Side-chain replacements in a nanobody against a DUF2188 protein

The target is a DUF2188 domain-containing protein from Luteimonas: MVRELIEVEASGDGWLVRGEGAALSCATKLQAIEQAHTLASRRYVETGRPTAVRVPVVGGMAVIVGACG

The starting nanobody, numbered sequentially along its chain: QVQLVESGGGSVQAGGSLRLSCAASGSVGIIVMTGWFRQAPGKEREGVAALLRFFGFKYYANSVKGRFTVSLDNAKNTVYLQMNSLKPEDTALYYCAAALRFSFGRLEASKYDYWGQGTQVTVSA

The predicted pose of the binder on its target:
């Protein structure tokens, strides 16, 4: 895989931000998307690997909403 | 642990151009967003432009769209604000700000962690 994905997922009553070796729970989707962008930026700085944020949309699909590198 | 120093302010006639610079030093690798804000006498500070450092996303207040451009020179850790077609109402003290976290409130001052001292821009009729 060339690009590391940071995934936003619904999880129970809240939302989960998942990356390689990391997970973070958020109360709202908006907070999760914000945290995902912060994580993607920090992972890019730490590893030098390109990253992206992927978010579910209405209709059940997930889309890339931002990318570093 | 981030310091920001603005430069490039000055006086110009309406219709003119200026380029502001924001040089960042210290722990610059942790900056996620850089924003430009301005405050005219007797008014509240307002967001003008913002840039997400690694994503390439740029945001502008409606009052400056099409006239102002924000950009980054990553090698110099310097963010620029190119201001064209300046109007007297652009007269203000312009601040550079940096945030360590991404926020959809890109033009909200409360989302920014570090601030420069400001550079004055004066546009005469």
């Amino acid at each position: 895989m060339v690009r590391e994905l940071i995934e936003v997922e619904a999880s129970g009553d809240g939302w989960l931000v998942r990356g390689e070796g990391a997970a973070l729970s958020c109360a709202t989707k908006l907070q999760a998307i914000e945290q995902a962008h912060t994580l993607a930026s920090r992972r890019y700085v730490e590893t030098g690997r390109p990253t992206a944020v992927r978010v579910p949309v209405v209709g059940g699909m997930a889309v890339i909403v931002g990318a570093c590198g | 642990q981030v310091q920001l120093v603005e430069s490039g302010g000055g006086s110009v006639q309406a219709g003119g151009s200026l380029r502001l610079s924001c040089a960042a030093s210290g722990s610059v690798g942790i900056i996620v967003m850089t924003g430009w804000f301005r405050q005219a006498p007797g008014k509240e500070r307002e967001g003008v432009a913002a840039l997400l450092r690694f994503f390439g996303f740029k945001y502008y207040a409606n009052s400056v769209k099409g006239r102002f451009t924000v950009s980054l020179d990553n090698a110099k850790n310097t963010v620029y604000l190119q201001m064209n077609s300046l109007k007297p109402e652009d007269t203000a003290l312009y601040y550079c700000a940096a945030a360590l976290r991404f926020s959809f409130g890109r033009l909200e001052a409360s989302k920014y962690d570090y601030w420069g001292q400001g550079t004055q821009v004066t546009v005469s009729a």

All structures and binding effects here are predictions drawn from modelled interfaces, not measurements.

The first variant puts aspartate in place of Phe55 in CDR2 and leucine in place of Phe104 in CDR3. Phe55 lies against target His37, Gly66, Ala67 and Cys68, and Phe104 against target Leu30, Ile33 and Glu34. The result is predicted to be a far looser binder than the start. No reliable complex emerges; burying a charge may be costly, but the two effects cannot be separated.

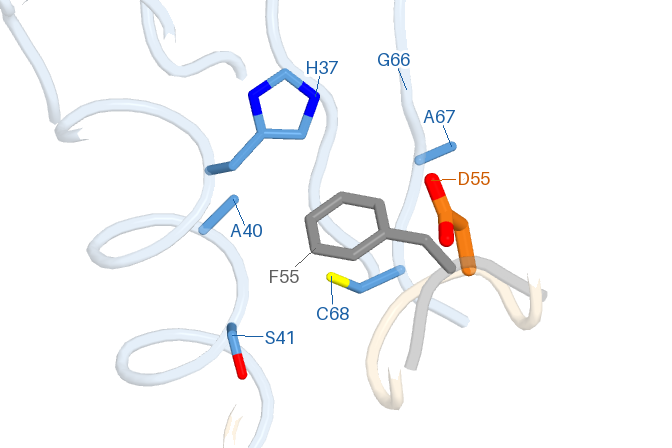
Aspartate (orange) in place of Phe55 (gray), overlaid on the earlier pose, with target His37, Gly66, Ala67 and Cys68 (blue). Each close-up shows one of several predicted models, with close polar atoms joined by dashes; the text follows the consensus of the predictions, so the two can differ.

Lysine in place of Gly29 alters a CDR1 position that grazes target Val45. In the model, this makes the binder stick more tightly. The lysine also only grazes Val45, so contacts do not explain the gain. This variant becomes the working design.

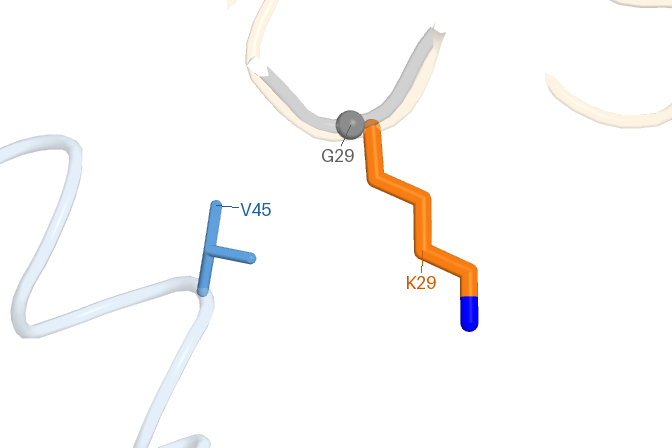
Lysine in place of Gly29, beside target Val45.

Next come threonine in place of Val28, lysine in place of Met33, glycine in place of Phe54 and arginine in place of Lys111. Only Phe54 has steady contacts, with target Ser41, Tyr44, Val45 and Cys68. Predicted recognition is far poorer. Gly54 makes a backbone hydrogen bond to target Gly69 and other contacts appear nearby, but they probably cannot replace the ring. The other replacements may also contribute.

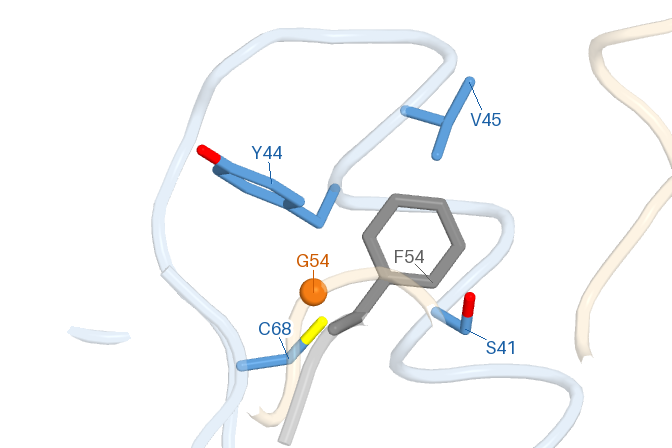
Glycine in place of Phe54, with target Ser41, Tyr44, Val45 and Cys68.

Tyrosine in place of Phe55 adds a hydroxyl to the ring lying on target His37 and Gly66 through Cys68. In the working design, this seems strongly unfavorable to computed binding. Tyr55 hydrogen-bonds to His37 and still meets Cys68, but loses Gly66 and Ala67, suggesting that the hydroxyl displaces the ring from the target strand.

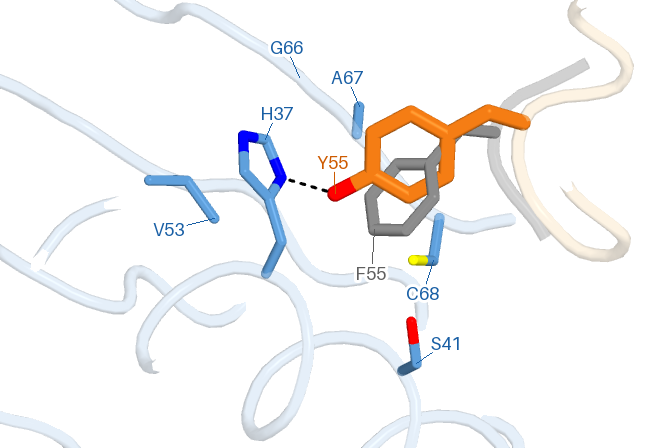
Tyrosine in place of Phe55, with target His37, Gly66, Ala67 and Cys68.

Introduce tryptophan in place of Phe54, which rests on target Ser41, Tyr44, Val45 and Cys68, and you get essentially no shift in predicted binding. The indole keeps the same partners, so the site apparently accepts a larger ring without rewarding it. The working design keeps phenylalanine.

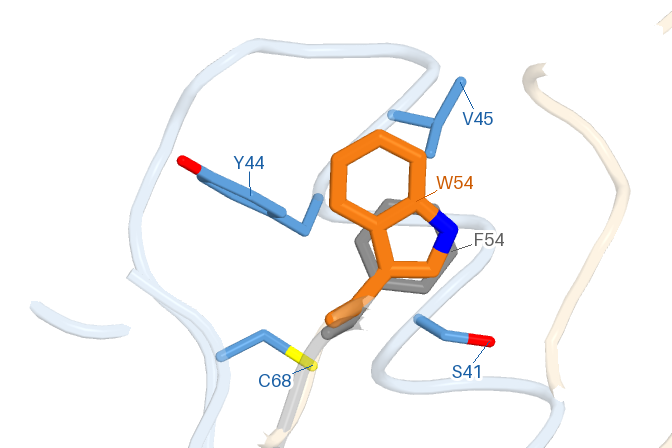
Tryptophan in place of Phe54, with target Ser41, Tyr44, Val45 and Cys68.

Another variant has tryptophan in place of Phe55, methionine in place of Phe57, arginine in place of Leu100 and glutamine in place of Phe102. On the target, Phe55 covers His37 and the strand, Phe57 brushes Val65, Leu100 brushes Thr38 and Arg42, and Phe102 lies on Glu34 and His37 with a backbone hydrogen bond to Thr38. The complex is expected to be much looser. It has no dependable geometry, plausibly because both rings around His37 change together.

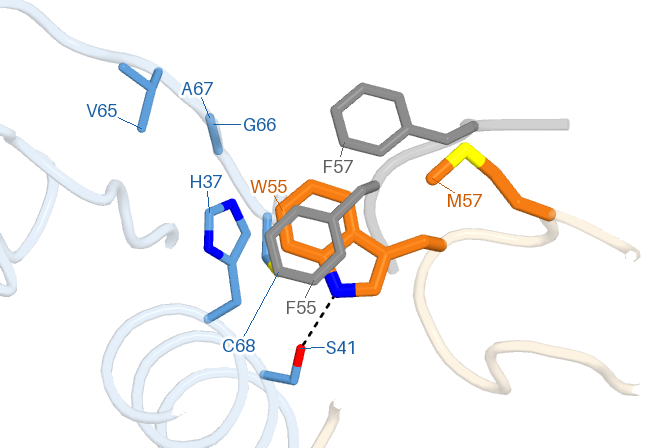
Tryptophan in place of Phe55 and methionine in place of Phe57, with target His37 and Val65 through Cys68.

Arginine in place of Leu100, which skims target Thr38 and Arg42, is then evaluated alone. The binder is predicted to be about as tight as the working design, and leucine stays. Arginine makes the same marginal contacts, so the preceding loss probably involves the other replacements.

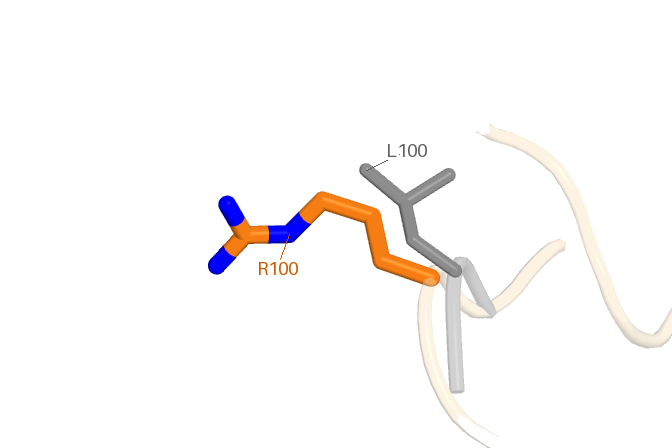
Arginine in place of Leu100 on the binder.

Isoleucine in place of Lys29 comes with valine in place of Phe54, phenylalanine in place of Arg101 and histidine in place of Phe102. Lys29 grazes target Val45, Arg101 hydrogen-bonds to target Gln35, and the two phenylalanines sit by target Tyr44 and His37, respectively. Together these make the modelled binder stick far less tightly. It cannot be placed with confidence, perhaps because two large hydrophobic contacts are disturbed at once.

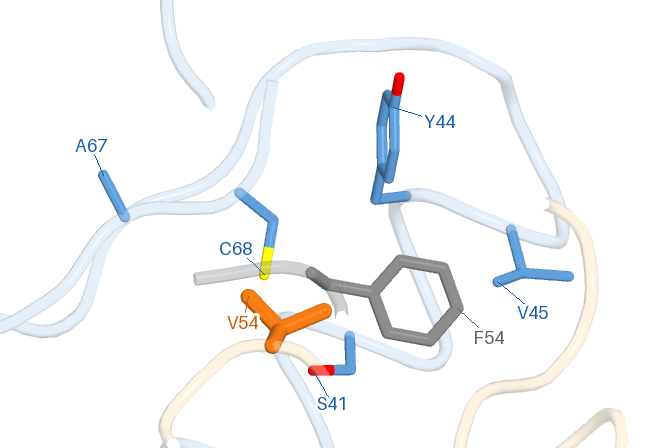
Valine in place of Phe54, with target Ser41, Tyr44, Val45 and Cys68.

With histidine in place of Val32, a CDR1 residue in light contact with target Ser41, computed recognition is much poorer. His32 presses on target Thr38 and Ser41 while binder Phe54 loses target Cys68. The added bulk may unseat the neighboring loop.

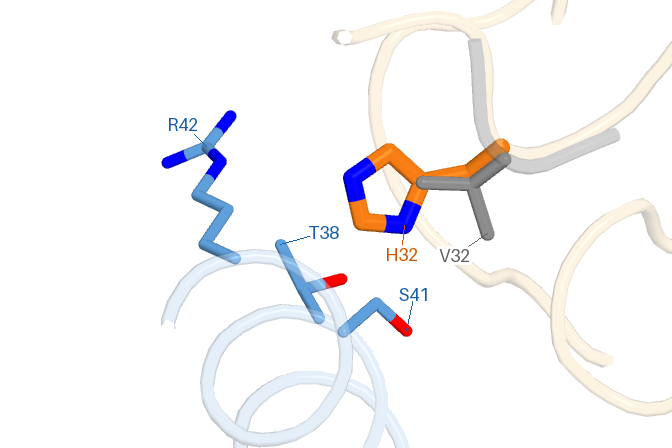
Histidine in place of Val32, with target Thr38, Ser41 and Arg42.

The next variant carries leucine in place of Phe54, tyrosine in place of Phe55, valine in place of Phe102 and histidine in place of Ser103. The three original rings cover the target's helix and strand, while Ser103 just reaches target Glu34. The combination appears highly unfavorable to predicted binding. No trustworthy arrangement is found, though Tyr55 is already damaging alone.

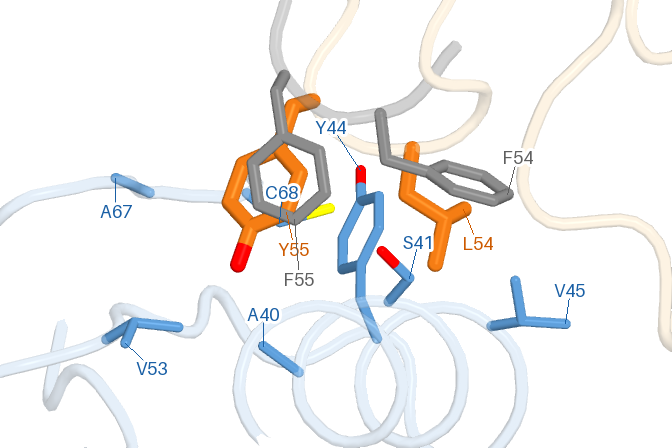
Tyrosine in place of Phe55 and leucine in place of Phe54, with target Ser41, Tyr44, Val45, Ala67 and Cys68.

Put serine in place of Phe104, whose ring covers target Leu30, Ile33 and Glu34, and you get a steep decline in modelled binding. Serine keeps the backbone hydrogen bond to Glu34 and adds another hydrogen bond to it, but the packing is gone. Covering this largely nonpolar patch seems to matter more than an extra polar contact.

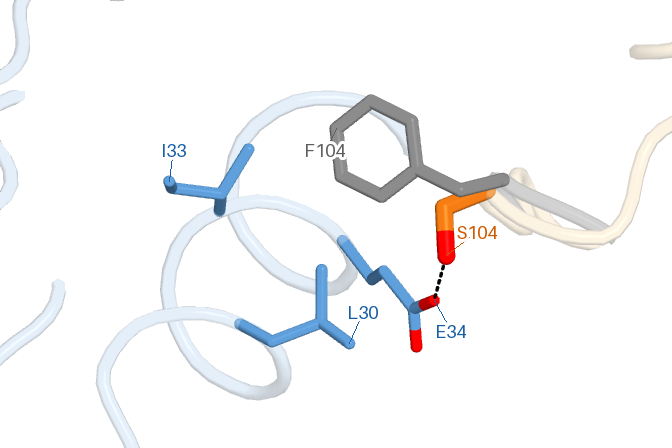
Serine in place of Phe104, with target Leu30, Ile33 and Glu34.

Phenylalanine in place of Val32 enlarges the side chain that brushes target Ser41. The predicted complex is far looser than with the working design, although the ring reaches target Thr38, Ser41 and Arg42. As with histidine, there is probably too little room for a ring here.

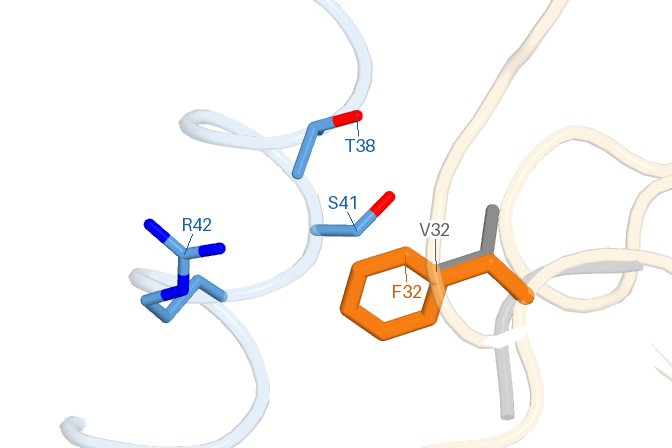
Phenylalanine in place of Val32, with target Thr38, Ser41 and Arg42.

Tyrosine in place of Phe54, glycine in place of Phe55, leucine in place of Phe102 and tyrosine in place of Phe104 alter the rings spanning the target from Leu30 to Val45 and across to the strand. The result is computed to be a much looser binder. With no reliable pose, blame cannot be assigned, though removing the side chain at 55 is a reasonable suspect.

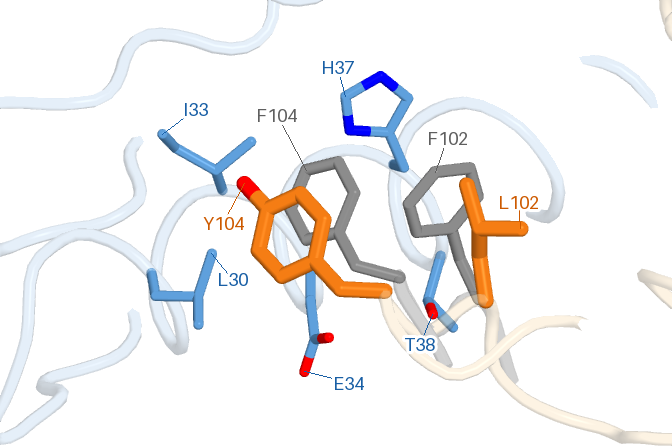
Tyrosine in place of Phe104 and leucine in place of Phe102, overlaid on the earlier pose, with target Leu30, Ile33, Glu34, His37 and Thr38.

Glutamine in place of Leu100 is paired with leucine in place of Phe104. Leu100 skims target Thr38 and Arg42, and Phe104 covers target Leu30, Ile33 and Glu34. The pair is predicted to make the binder stick less tightly. Gln100 gains a backbone hydrogen bond to Arg42, and Leu104 keeps the one to Glu34 but packs only against Leu30. Leucine likely supplies just part of the ring's coverage.

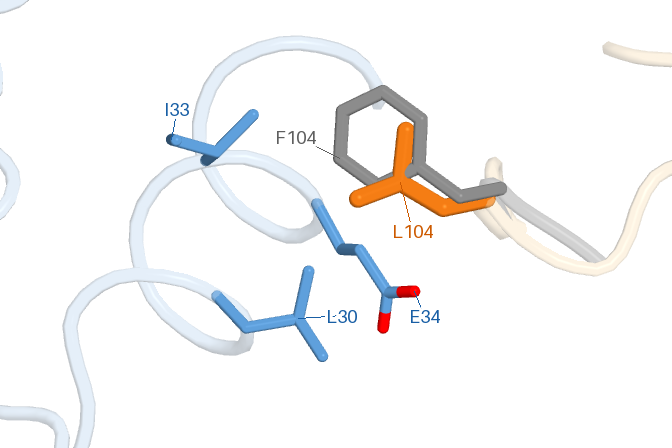
Leucine in place of Phe104, with target Leu30, Ile33 and Glu34.

Tyrosine in place of Ile30 and alanine in place of Arg106 change two binder residues with no lasting target contact. Modelled recognition is better, and both enter the working design. Tyr30 and Lys29 now rest on target Val45, Phe55 gains target Ser41, and Ala106 makes no steady contact. Fuller burial of Val45 is a plausible cause, but neither replacement is tested alone.

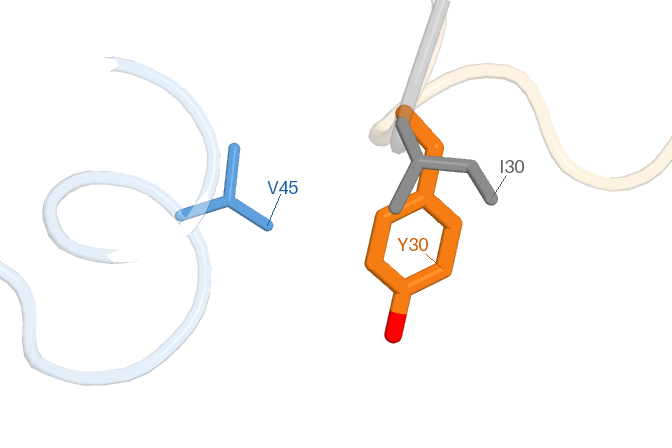
Tyrosine in place of Ile30, beside target Val45.

Then come threonine in place of Val28, leucine in place of Thr34, serine in place of Leu52 and glutamate in place of Leu100. Of these binder residues, only Leu100 reaches the target, lightly, at Thr38 and Arg42. The set seems favorable to predicted binding and is carried forward. Glu100 merely grazes Thr38 and the other three make no steady contact, but Tyr30 now also lies against target Arg42 and Glu46, hydrogen-bonding to the latter, while Phe55 loses target Ser41. The gain may be indirect, through loop positioning or a negative charge in the vicinity of Arg42.

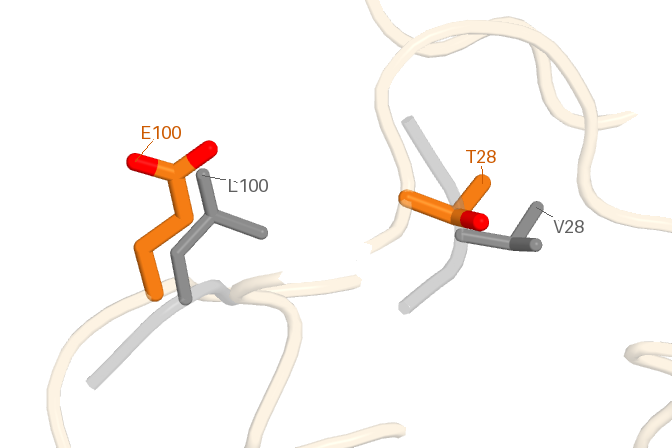
Glutamate in place of Leu100 and threonine in place of Val28 on the binder.

Arginine in place of Tyr30 and tyrosine in place of Phe54 affect the ring on target Arg42, Val45 and Glu46 and the ring on target Ser41, Tyr44, Val45 and Cys68. Introduce both and you get no real shift in computed binding, so neither is kept. Tyr54 retains its partners, whereas Arg30 loses the packing and brings a like charge near Arg42. A new backbone hydrogen bond between binder Glu100 and Arg42 may compensate.

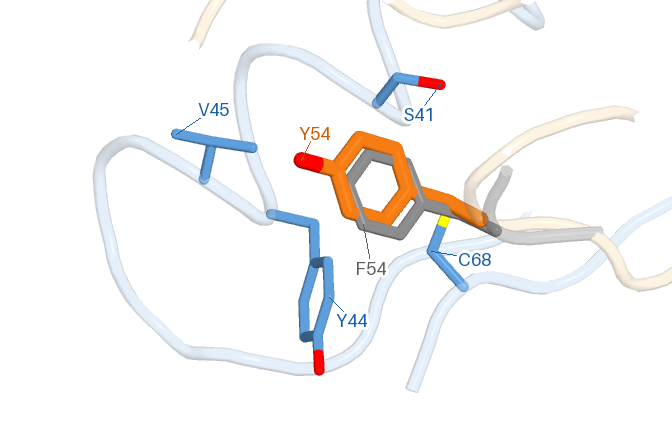
Tyrosine in place of Phe54, with target Ser41, Tyr44, Val45 and Cys68.

Serine in place of Phe54 accompanies methionine in place of Phe102, tyrosine in place of Ser103 and valine in place of Phe104. The original rings sit by target Tyr44, His37 and Ile33, respectively, and Ser103 hydrogen-bonds to target Glu34. This complex is expected to be far looser than with the working design. No convincing pose forms, presumably because so much aromatic packing is removed.

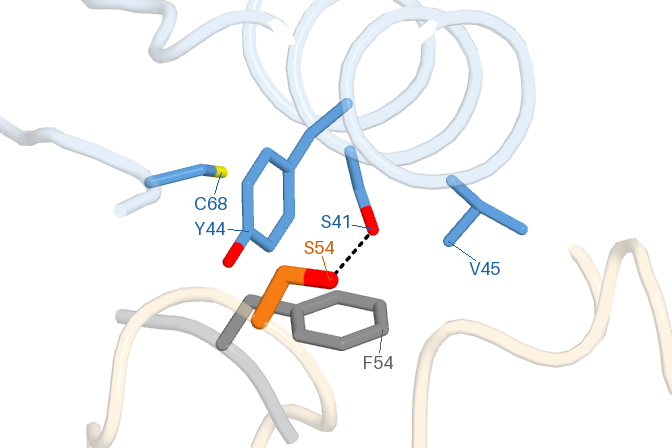
Serine in place of Phe54, with target Ser41, Tyr44, Val45 and Cys68.

The best design overall carries Thr28, Lys29, Tyr30, Leu34, Ser52, Glu100 and Ala106, has a confidently modelled interface, and is predicted to bind far better than the start: QVQLVESGGGSVQAGGSLRLSCAASGSTKYIVMLGWFRQAPGKEREGVAALSRFFGFKYYANSVKGRFTVSLDNAKNTVYLQMNSLKPEDTALYYCAAAERFSFGALEASKYDYWGQGTQVTVSA

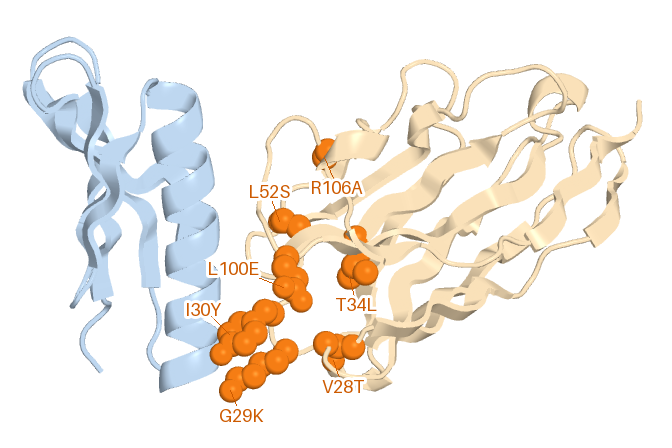
The final complex, with the target pale blue, the binder pale orange and side chains that differ from the start as orange spheres.

Against this target, the predictions favor four aromatic side chains laid along the helix and adjoining strand. Binder position 54, by target Tyr44 and Val45, accepts phenylalanine, tryptophan and apparently tyrosine. Position 55, between target His37 and the strand, prefers phenylalanine even over tyrosine. Position 104 does best with phenylalanine over target Leu30 and Ile33. Phe102, on target Glu34 and His37, also looks worth keeping, although it is only ever replaced alongside other rings.

The predicted gains come from around this core, with lysine at 29 and the combinations that include Tyr30 and Glu100. The models disfavor bulky rings at 32, trading aromatic packing for hydrogen bonds, and replacing several of the core phenylalanines at once.